Engineer: Which surface of the target does the binder cover?

Analyst: The target is a RelE/ParE family toxin of a type II toxin-antitoxin system, from Oribacterium parvum. The binder, a minibinder of 86 residues, lies across two target helices and the edge of a nearby strand. That surface mixes greasy side chains with charged ones. Every structure and every ranking here is computed, and no experiment stands behind any of them.

Engineer: These are the two sequences I am starting from.

Target: MTSNYQYNFTKKVETDLDEILSYISIELSNPDAAASFLKDLQAVLASICSVPKIGRIVDNEFLPNREIRKSLVGNYVLYYLPDIKEKRIYVLRILYGRRNLDELVREINHF
Starting design: DEIIEEVMSLLDALAESSSNRAAMDKAKDRLKELLKKSRRGSRIFRILFRIAAAVIKKGDGDDDDDKEESIIIIMEFLARILLQQQ

Predicted structure:
């Protein structure tokens, strides 16, 4: 480990995770796949905490800053914001593919 | 607060006894008790416990090390969420 960053989940991410895990474990009746998703998520978060800029910058002209990044977790996209001063990773959303990017843009711009 | 302490204690026990069958059997029993208490927790808390319980029910085969790793990872997410709710 070359970095000592720590990550935080937002409440929106808690809702995202509830939806993802409920879908896989309950609707698909596949708790082993839900556990595998969590293993993949932990590995991606560990990689981000070690190398905060490993994810690609989200290139959207309507975003007010250029520091929001994305990484893949299976078929989901994890959106996060590194805070270099506090050595923290704020996990903003975990969304299926790209389909809710417009919603992320609106959430950020309503500040 | 009691649930947070129980989750943290269980996580510590799992980390210290990761290849010990007796410790895993105790963790299984403690997880079942936490699952009963989780009926009053948030939805994400309950789904994480449900997944852990399902993994444990399958966990008496030759791949116990993989299932133990999965349980530890799930418990780490539980601890993270509970600490952030404080």
């Amino acid at each position: 480990m070359t970095s000592n960053y720590q990550y935080n989940f937002t409440k929106k991410v808690e809702t995202d995770l509830d939806e993802i895990l409920s879908y896989i474990s309950i609707e698909l009746s596949n708790p082993d796949a839900a556990a595998s998703f969590l293993k993949d998520l932990q590995a991606v978060l560990a990689s981000i905490c070690s190398v905060p800029k490993i994810g690609r910058i989200v290139d959207n002209e309507f975003l007010p800053n250029r520091e929001i990044r994305k990484s893949l977790v299976g078929n989901y996209v994890l959106y996060y914001l590194p805070d270099i001063k506090e050595k923290r990773i704020y996990v903003l959303r975990i969304l299926y593919g790209r389909r809710n990017l417009d919603e992320l843009v609106r959430e950020i711009n309503h500040f | 607060d009691e649930i947070i302490e129980e989750v943290m204690s269980l996580l510590d026990a799992l980390a210290e006894s990761s290849s010990n069958r007796a410790a895993m059997d105790k963790a299984k029993d403690r997880l079942k008790e936490l699952l009963k208490k989780s009926r009053r927790g948030s939805r994400i808390f309950r789904i994480l416990f449900r997944i852990a319980a399902a993994v444990i029910k399958k966990g008496d085969g030759d791949d116990d090390d993989d299932k133990e790793e999965s349980i530890i990872i799930i418990m780490e997410f539980l601890a993270r969420i509970l600490l952030q709710q404080q």

Analyst: In the starting model, binder helix 3 supplies R43, which forms a salt bridge with target D18, and I44, I47, L48 and I51, which pack along the target helices. K58, in a loop, pairs with target D32. On helix 4, F77 sits among target F9, L38, L41, Q42 and L45, while R80, I81 and Q84 lie along the target strand around Y7 and F9.

Engineer: The first variant joins I51L + I81K. What do those positions do beforehand?

Analyst: I51 packs on target L21, S25, A34 and A35, and I81 packs on target F9. The variant far underperforms the starting design in silico, so the start remains the best design so far. L51 now reaches only target P31 and A34, and K81 makes just faint contact with Y7 and F9. A likely reason is that a charged lysine suits aromatic F9 poorly, though the two mutations are not separated.

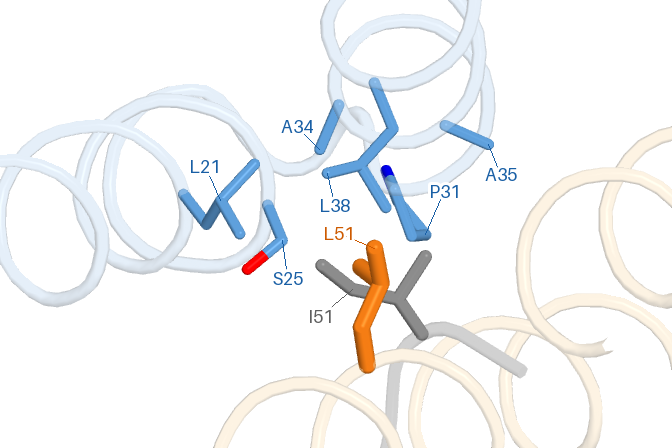
Close-up of I51L, with the old side chain in gray, the new one in orange and target residues L21, S25, P31, A34, A35 and L38 in blue. Each close-up shows one of several predicted models, with close polar atoms joined by dashes; only those that persist from model to model count as bonds in the text.

Engineer: Next, R43K + S70W. One keeps a positive charge; the other swaps a small side chain for a very large one.

Analyst: R43 holds the salt bridge with target D18, and S70 only grazes target A35. The calculation strongly disfavors this pair, and the starting design stays in place. The model finds no dependable placement for the variant, so there are no new contacts to read. The bulk of tryptophan may be hard to fit, but the result doesn't say which mutation matters.

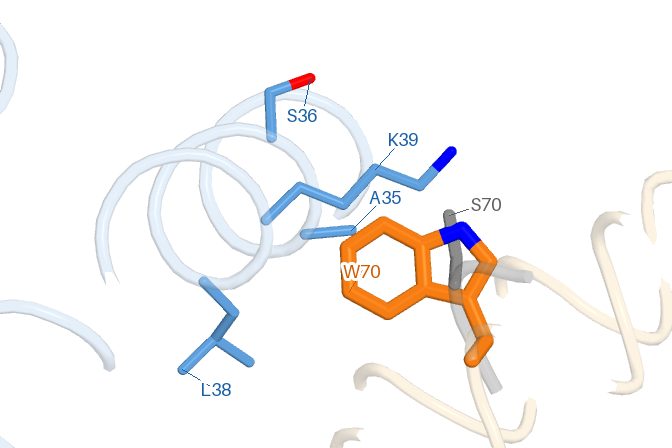
Close-up of S70W, with target residues A35, S36, L38 and K39 drawn.

Engineer: What about S70T + Q84M?

Analyst: S70 is again the residue grazing target A35. Q84 packs on target N8 and F9, and its side chain hydrogen-bonds to the backbone of F9. The predicted effect is neutral, and the start is still the one to build on. T70 packs on target K39, while M84 spreads over F9, T10, K11 and E14. Perhaps the wider packing of methionine roughly offsets the lost hydrogen bond.

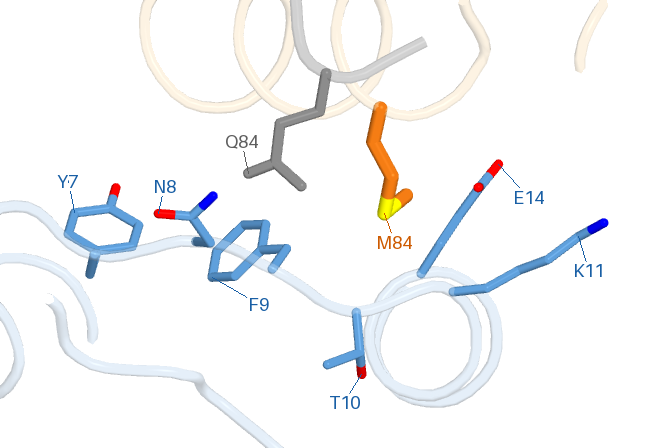
Close-up of Q84M, with target residues Y7, N8, F9, T10, K11 and E14 drawn.

Engineer: D66E + L78V looks modest. Does either residue touch the target?

Analyst: Neither has a steady contact in the starting design. Even so, the variant outperforms it in silico and becomes the best design so far, carrying E66 and V78 forward. The new residues don't touch the target steadily either. Elsewhere, I81 gains packing on target E14 and K58 loses packing on D32. Those small shifts don't explain the gain.

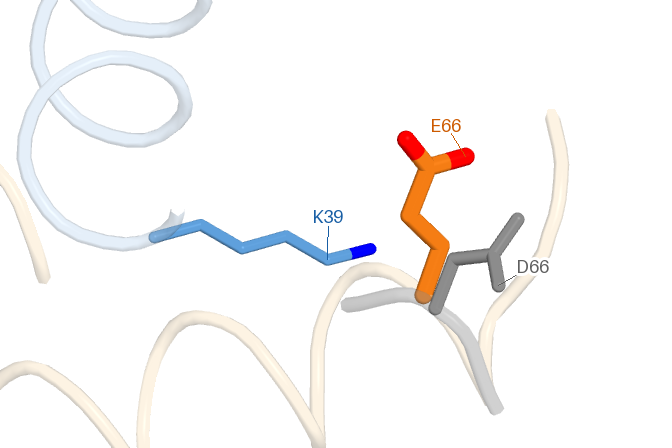
Close-up of D66E, with target residue K39 drawn.

Engineer: On that background, consider A53M + R80V + Q84R.

Analyst: A53 has no steady target contact. R80 hydrogen-bonds to target Q6 and packs on Y7, and Q84 keeps its packing on N8 and F9 and its bond to the F9 backbone. The calculation favors the triple mutation, which becomes the new best design so far. V80 packs on target Y7 and F9. R84 packs on F9, T10 and K11 and forms a salt bridge with E14, a natural match of opposite charges that may contribute. M53 still touches nothing steadily, and the three effects are not isolated.

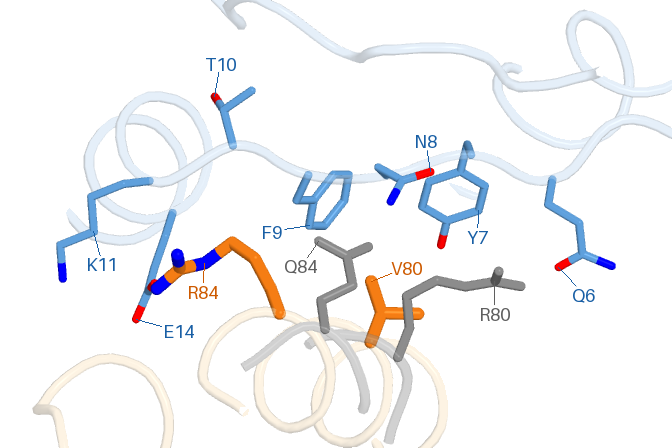
Close-up of Q84R and R80V, with target residues Q6, Y7, N8, F9, T10, K11 and E14 drawn.

Engineer: Now E69S + I72L. Is there a charge at stake?

Analyst: Yes: E69 forms a salt bridge with target K39 in the best design so far, whereas I72 has no steady contact. The predicted effect is close to nil, so the variant is not carried forward. S69 and L72 both lack steady target contacts. The salt bridge may add little here, unless I72L makes up for its loss.

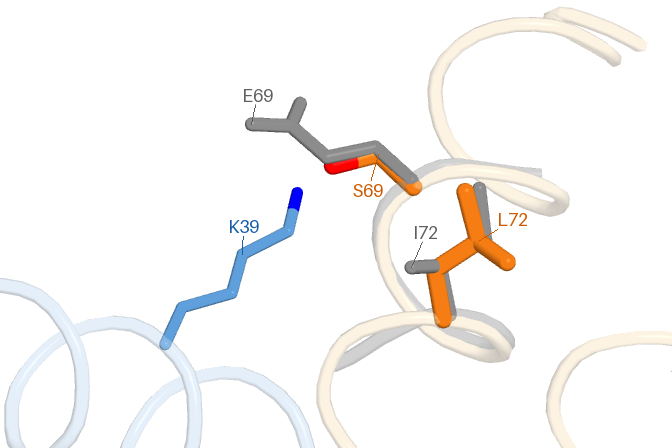
Close-up of E69S and I72L, with target residue K39 drawn.

Engineer: R30L + I47V + F77Y touches three separate places.

Analyst: R30 has no steady contact, I47 packs on target D18 and L21, and F77 fills the greasy patch formed by F9, L38, L41 and L45, alongside Q42. This variant falls far behind in silico, and the best design so far is unchanged. Its predicted pose is too uncertain to give contacts, so the drop can't be assigned to any one mutation.

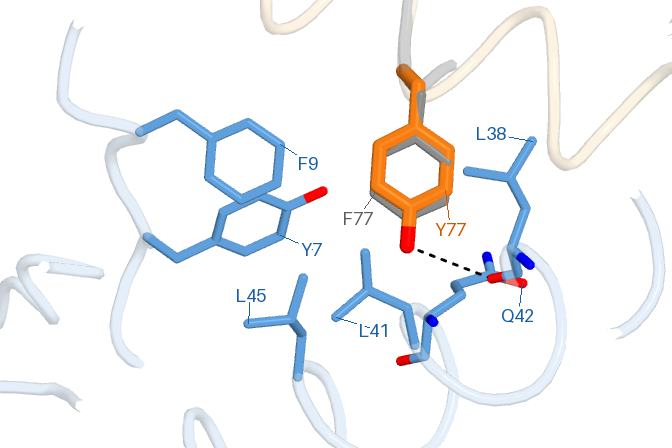
Close-up of F77Y, with target residues Y7, F9, L38, L41, Q42 and L45 drawn.

Engineer: Then R43H + K58Y, which alters two positively charged residues.

Analyst: R43 pairs with target D18 and hydrogen-bonds to S22; K58 packs on and pairs with target D32. The calculation neither favors nor disfavors the change, and the previous best is kept. H43 hydrogen-bonds to D18 and packs on it, but Y58 has no steady contact. Histidine's polar side chain may preserve enough of the link to D18.

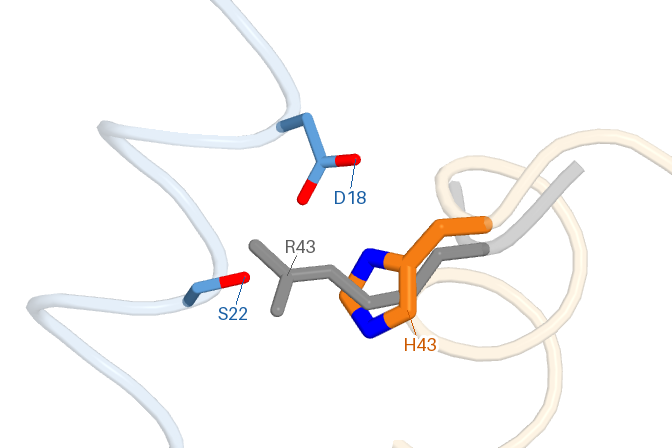
Close-up of R43H, with target residues D18 and S22 drawn.

Engineer: F77Y returns in D60E + S70T + F77Y. What is there before?

Analyst: D60 and S70 make no steady contact, and F77 occupies the same greasy patch. The variant performs on a par with the best design so far, which is retained. Y77 still packs on target F9, L38, L41 and Q42, loses L45, and hydrogen-bonds to the backbone of L38 and Q42. T70 packs on K39. Tyrosine's added polar group seems to find partners here, so F77Y is tolerable in this company.

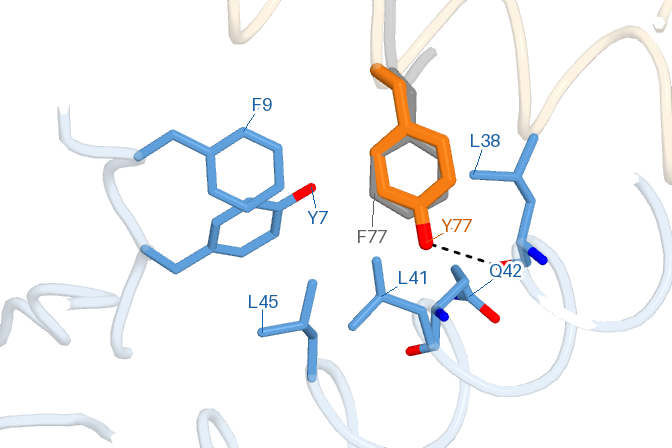
Close-up of F77Y, with target residues Y7, F9, L38, L41, Q42 and L45 drawn.

Engineer: And S42Q + R43M + F77L?

Analyst: S42 barely reaches target E14, R43 pairs with D18, and F77 packs in its patch. The predicted effect is strongly negative, and nothing is carried forward. No trustworthy pose emerges. R43M removes the positive charge facing D18, and F77L removes an aromatic ring; either could hurt, but they are not told apart.

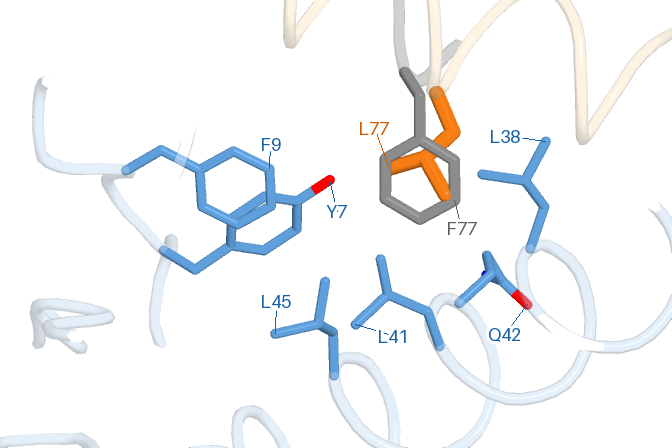
Close-up of F77L, with target residues Y7, F9, L38, L41, Q42 and L45 drawn.

Engineer: R43K + I47V + V80A keeps the chemistry similar but trims the side chains.

Analyst: Beforehand, R43 pairs with target D18 and bonds to S22, I47 packs on D18 and L21, and V80 packs on Y7 and F9. The variant underperforms in silico, leaving the best design so far as it was. K43 keeps the salt bridge but not the bond to S22. V47 retains only L21, and A80 only Y7. Smaller side chains covering less of the target is a plausible reason.

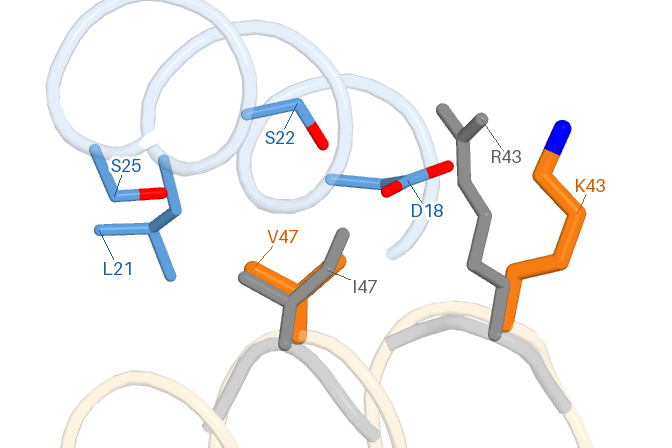
Close-up of I47V and R43K, with target residues D18, L21, S22 and S25 drawn.

Engineer: A52V + F77Y pairs a residue away from the target with one at its center.

Analyst: A52 has no steady target contact, and F77 sits in its usual patch. The pair is heavily disfavored by the calculation and is dropped. The modelled placement is unreliable. Since F77Y is tolerated alongside D60E + S70T, the larger side chain of A52V is a suspect, though not a proven one.

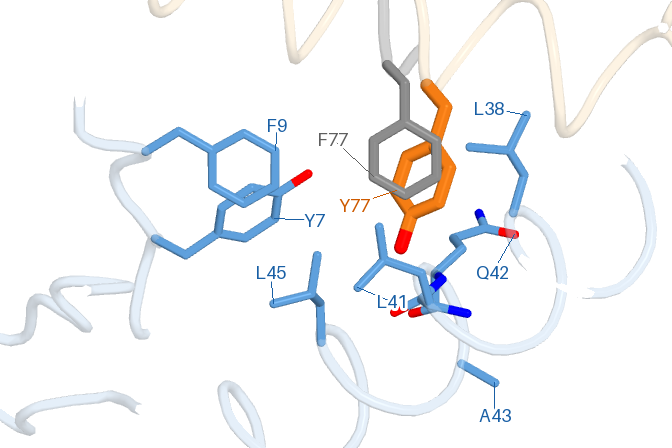
Close-up of F77Y, with target residues Y7, F9, L38, L41, Q42, A43 and L45 drawn.

Engineer: How does I44H + L48Y + F77Y compare?

Analyst: I44 packs on target E14, L17 and D18, L48 on L21, and F77 on its patch. Again the variant ranks far below the best design so far, which holds. There is no pose firm enough to interpret. Putting more polar side chains beside L17 and L21 may be costly, but the three mutations arrive together.

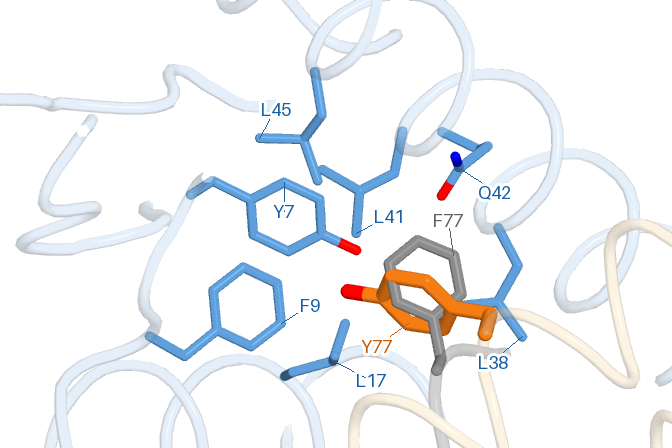
Close-up of F77Y, with target residues Y7, F9, L17, L38, L41, Q42 and L45 drawn.

Engineer: E69A + R84F removes two charges at once.

Analyst: Those charges pair with target K39 and E14 respectively, and R84 also packs on F9, T10 and K11. The predicted effect is negative, so both original residues stay. A69 touches nothing steadily, and F84 only brushes target Y7, N8, F9 and R88. Phenylalanine can't replace the charge pairing with E14, which probably matters, though E69A may contribute.

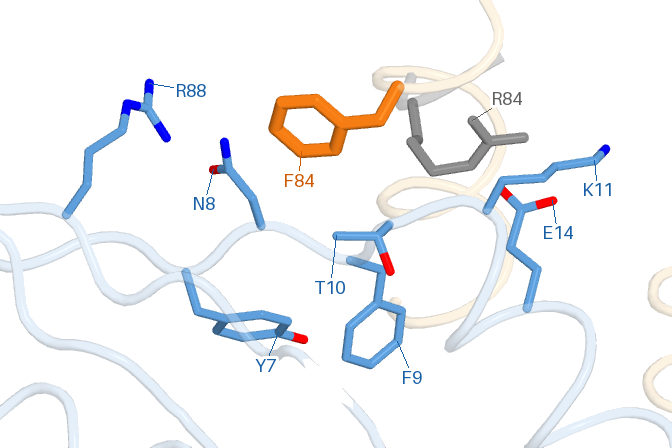
Close-up of R84F, with target residues Y7, N8, F9, T10, K11, E14 and R88 drawn.

Engineer: R43E + F77Y + V80E introduces two negative charges.

Analyst: R43 faces target D18 and S22, F77 its patch, and V80 packs on Y7 and F9. In silico the variant underperforms by a wide margin and is set aside. Its pose can't be relied on. Glutamate near D18 would set like charges against each other, a likely problem, although the shares of the three mutations remain unknown.

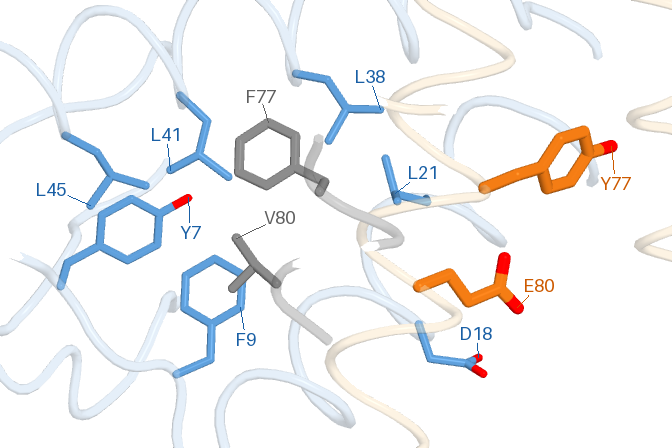
Close-up of F77Y and V80E, with the variant laid onto the earlier design's pose and target residues Y7, F9, D18, L21, L38, L41 and L45 drawn.

Engineer: What if the aromatic grows, in R43K + V55L + F77W?

Analyst: R43 and F77 have the roles already described, and V55 barely meets target A35. The calculation disfavors this variant, and the best design so far survives. W77 keeps all of F77's packing and adds a hydrogen bond to the backbone of L38; L55 gains P31 and D32. K43, however, only skims D18. That weakened charge pairing may outweigh the added contacts.

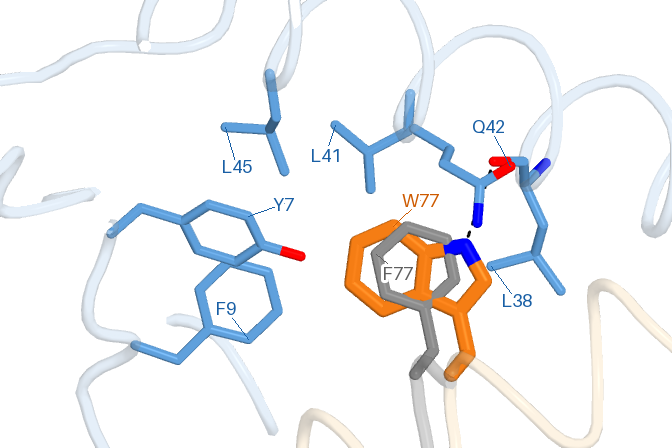
Close-up of F77W, with target residues Y7, F9, L38, L41, Q42 and L45 drawn.

Engineer: And E69K + F77Y + R84F?

Analyst: E69 pairs with target K39, F77 fills its patch, and R84 pairs with E14. The variant underperforms, and the best design so far is not replaced. K69 has no steady contact, and F84 packs only on N8. Y77 again bonds to the backbone of L38 and Q42 but loses L45. Loss of the opposite charges facing K39 and E14 is a reasonable explanation, with no way to divide it.

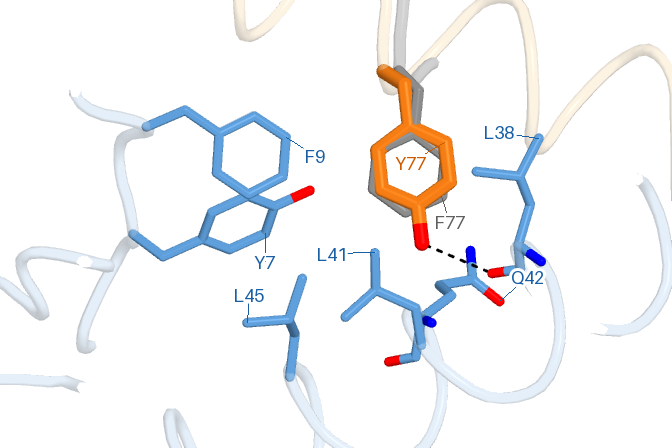
Close-up of F77Y, with target residues Y7, F9, L38, L41, Q42 and L45 drawn.

Engineer: So which design stands at the end?

Analyst: The one carrying D66E + L78V + A53M + R80V + Q84R. It far outperforms the starting design in silico, with a confident predicted interface.

Final design: DEIIEEVMSLLDALAESSSNRAAMDKAKDRLKELLKKSRRGSRIFRILFRIAMAVIKKGDGDDDDEKEESIIIIMEFVAVILLRQQ

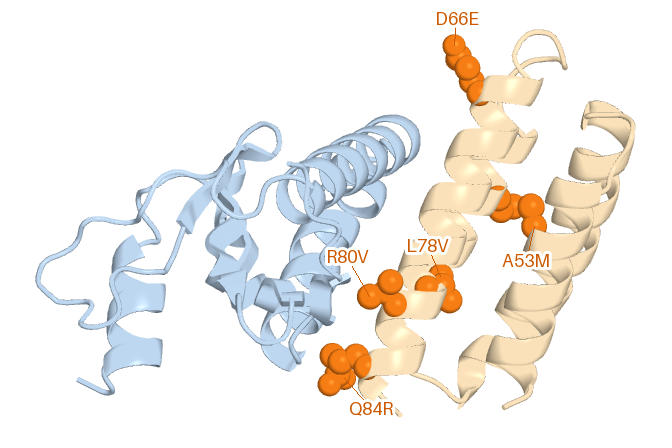
The whole final complex, with the target in pale blue, the binder in pale orange and the side chains that differ from the start as orange spheres.

Engineer: What does this target want from a binder?

Analyst: The predictions favor a greasy core flanked by matched charges. At 44, 47, 48 and 51, the best design keeps I, I, L and I against the target helices around L17, L21 and A34; every variant that changes one of them ranks lower, always alongside other mutations. At 77, a large aromatic suits the patch of F9, L38, L41 and L45. F is the safest choice, Y can be neutral, and W and L appear only in variants that lose ground.

At 43, a positive or polar side chain suits D18. R is kept, H is neutral in its one variant, and K, M and E appear only in disfavored combinations. At 84, R can pair with E14; M is neutral on the starting background, while F accompanies both losses there. At 80, V packs on Y7 and F9, and at 81 a greasy I looks preferable to K.

The pairings of E69 with K39 and K58 with D32 look less critical, since each is lost in a neutral variant. What to avoid, then, is negative charge near D18, charge against F9, and trimmed side chains in the core. Positions away from the target deserve care too: D66E + L78V helps without a visible reason.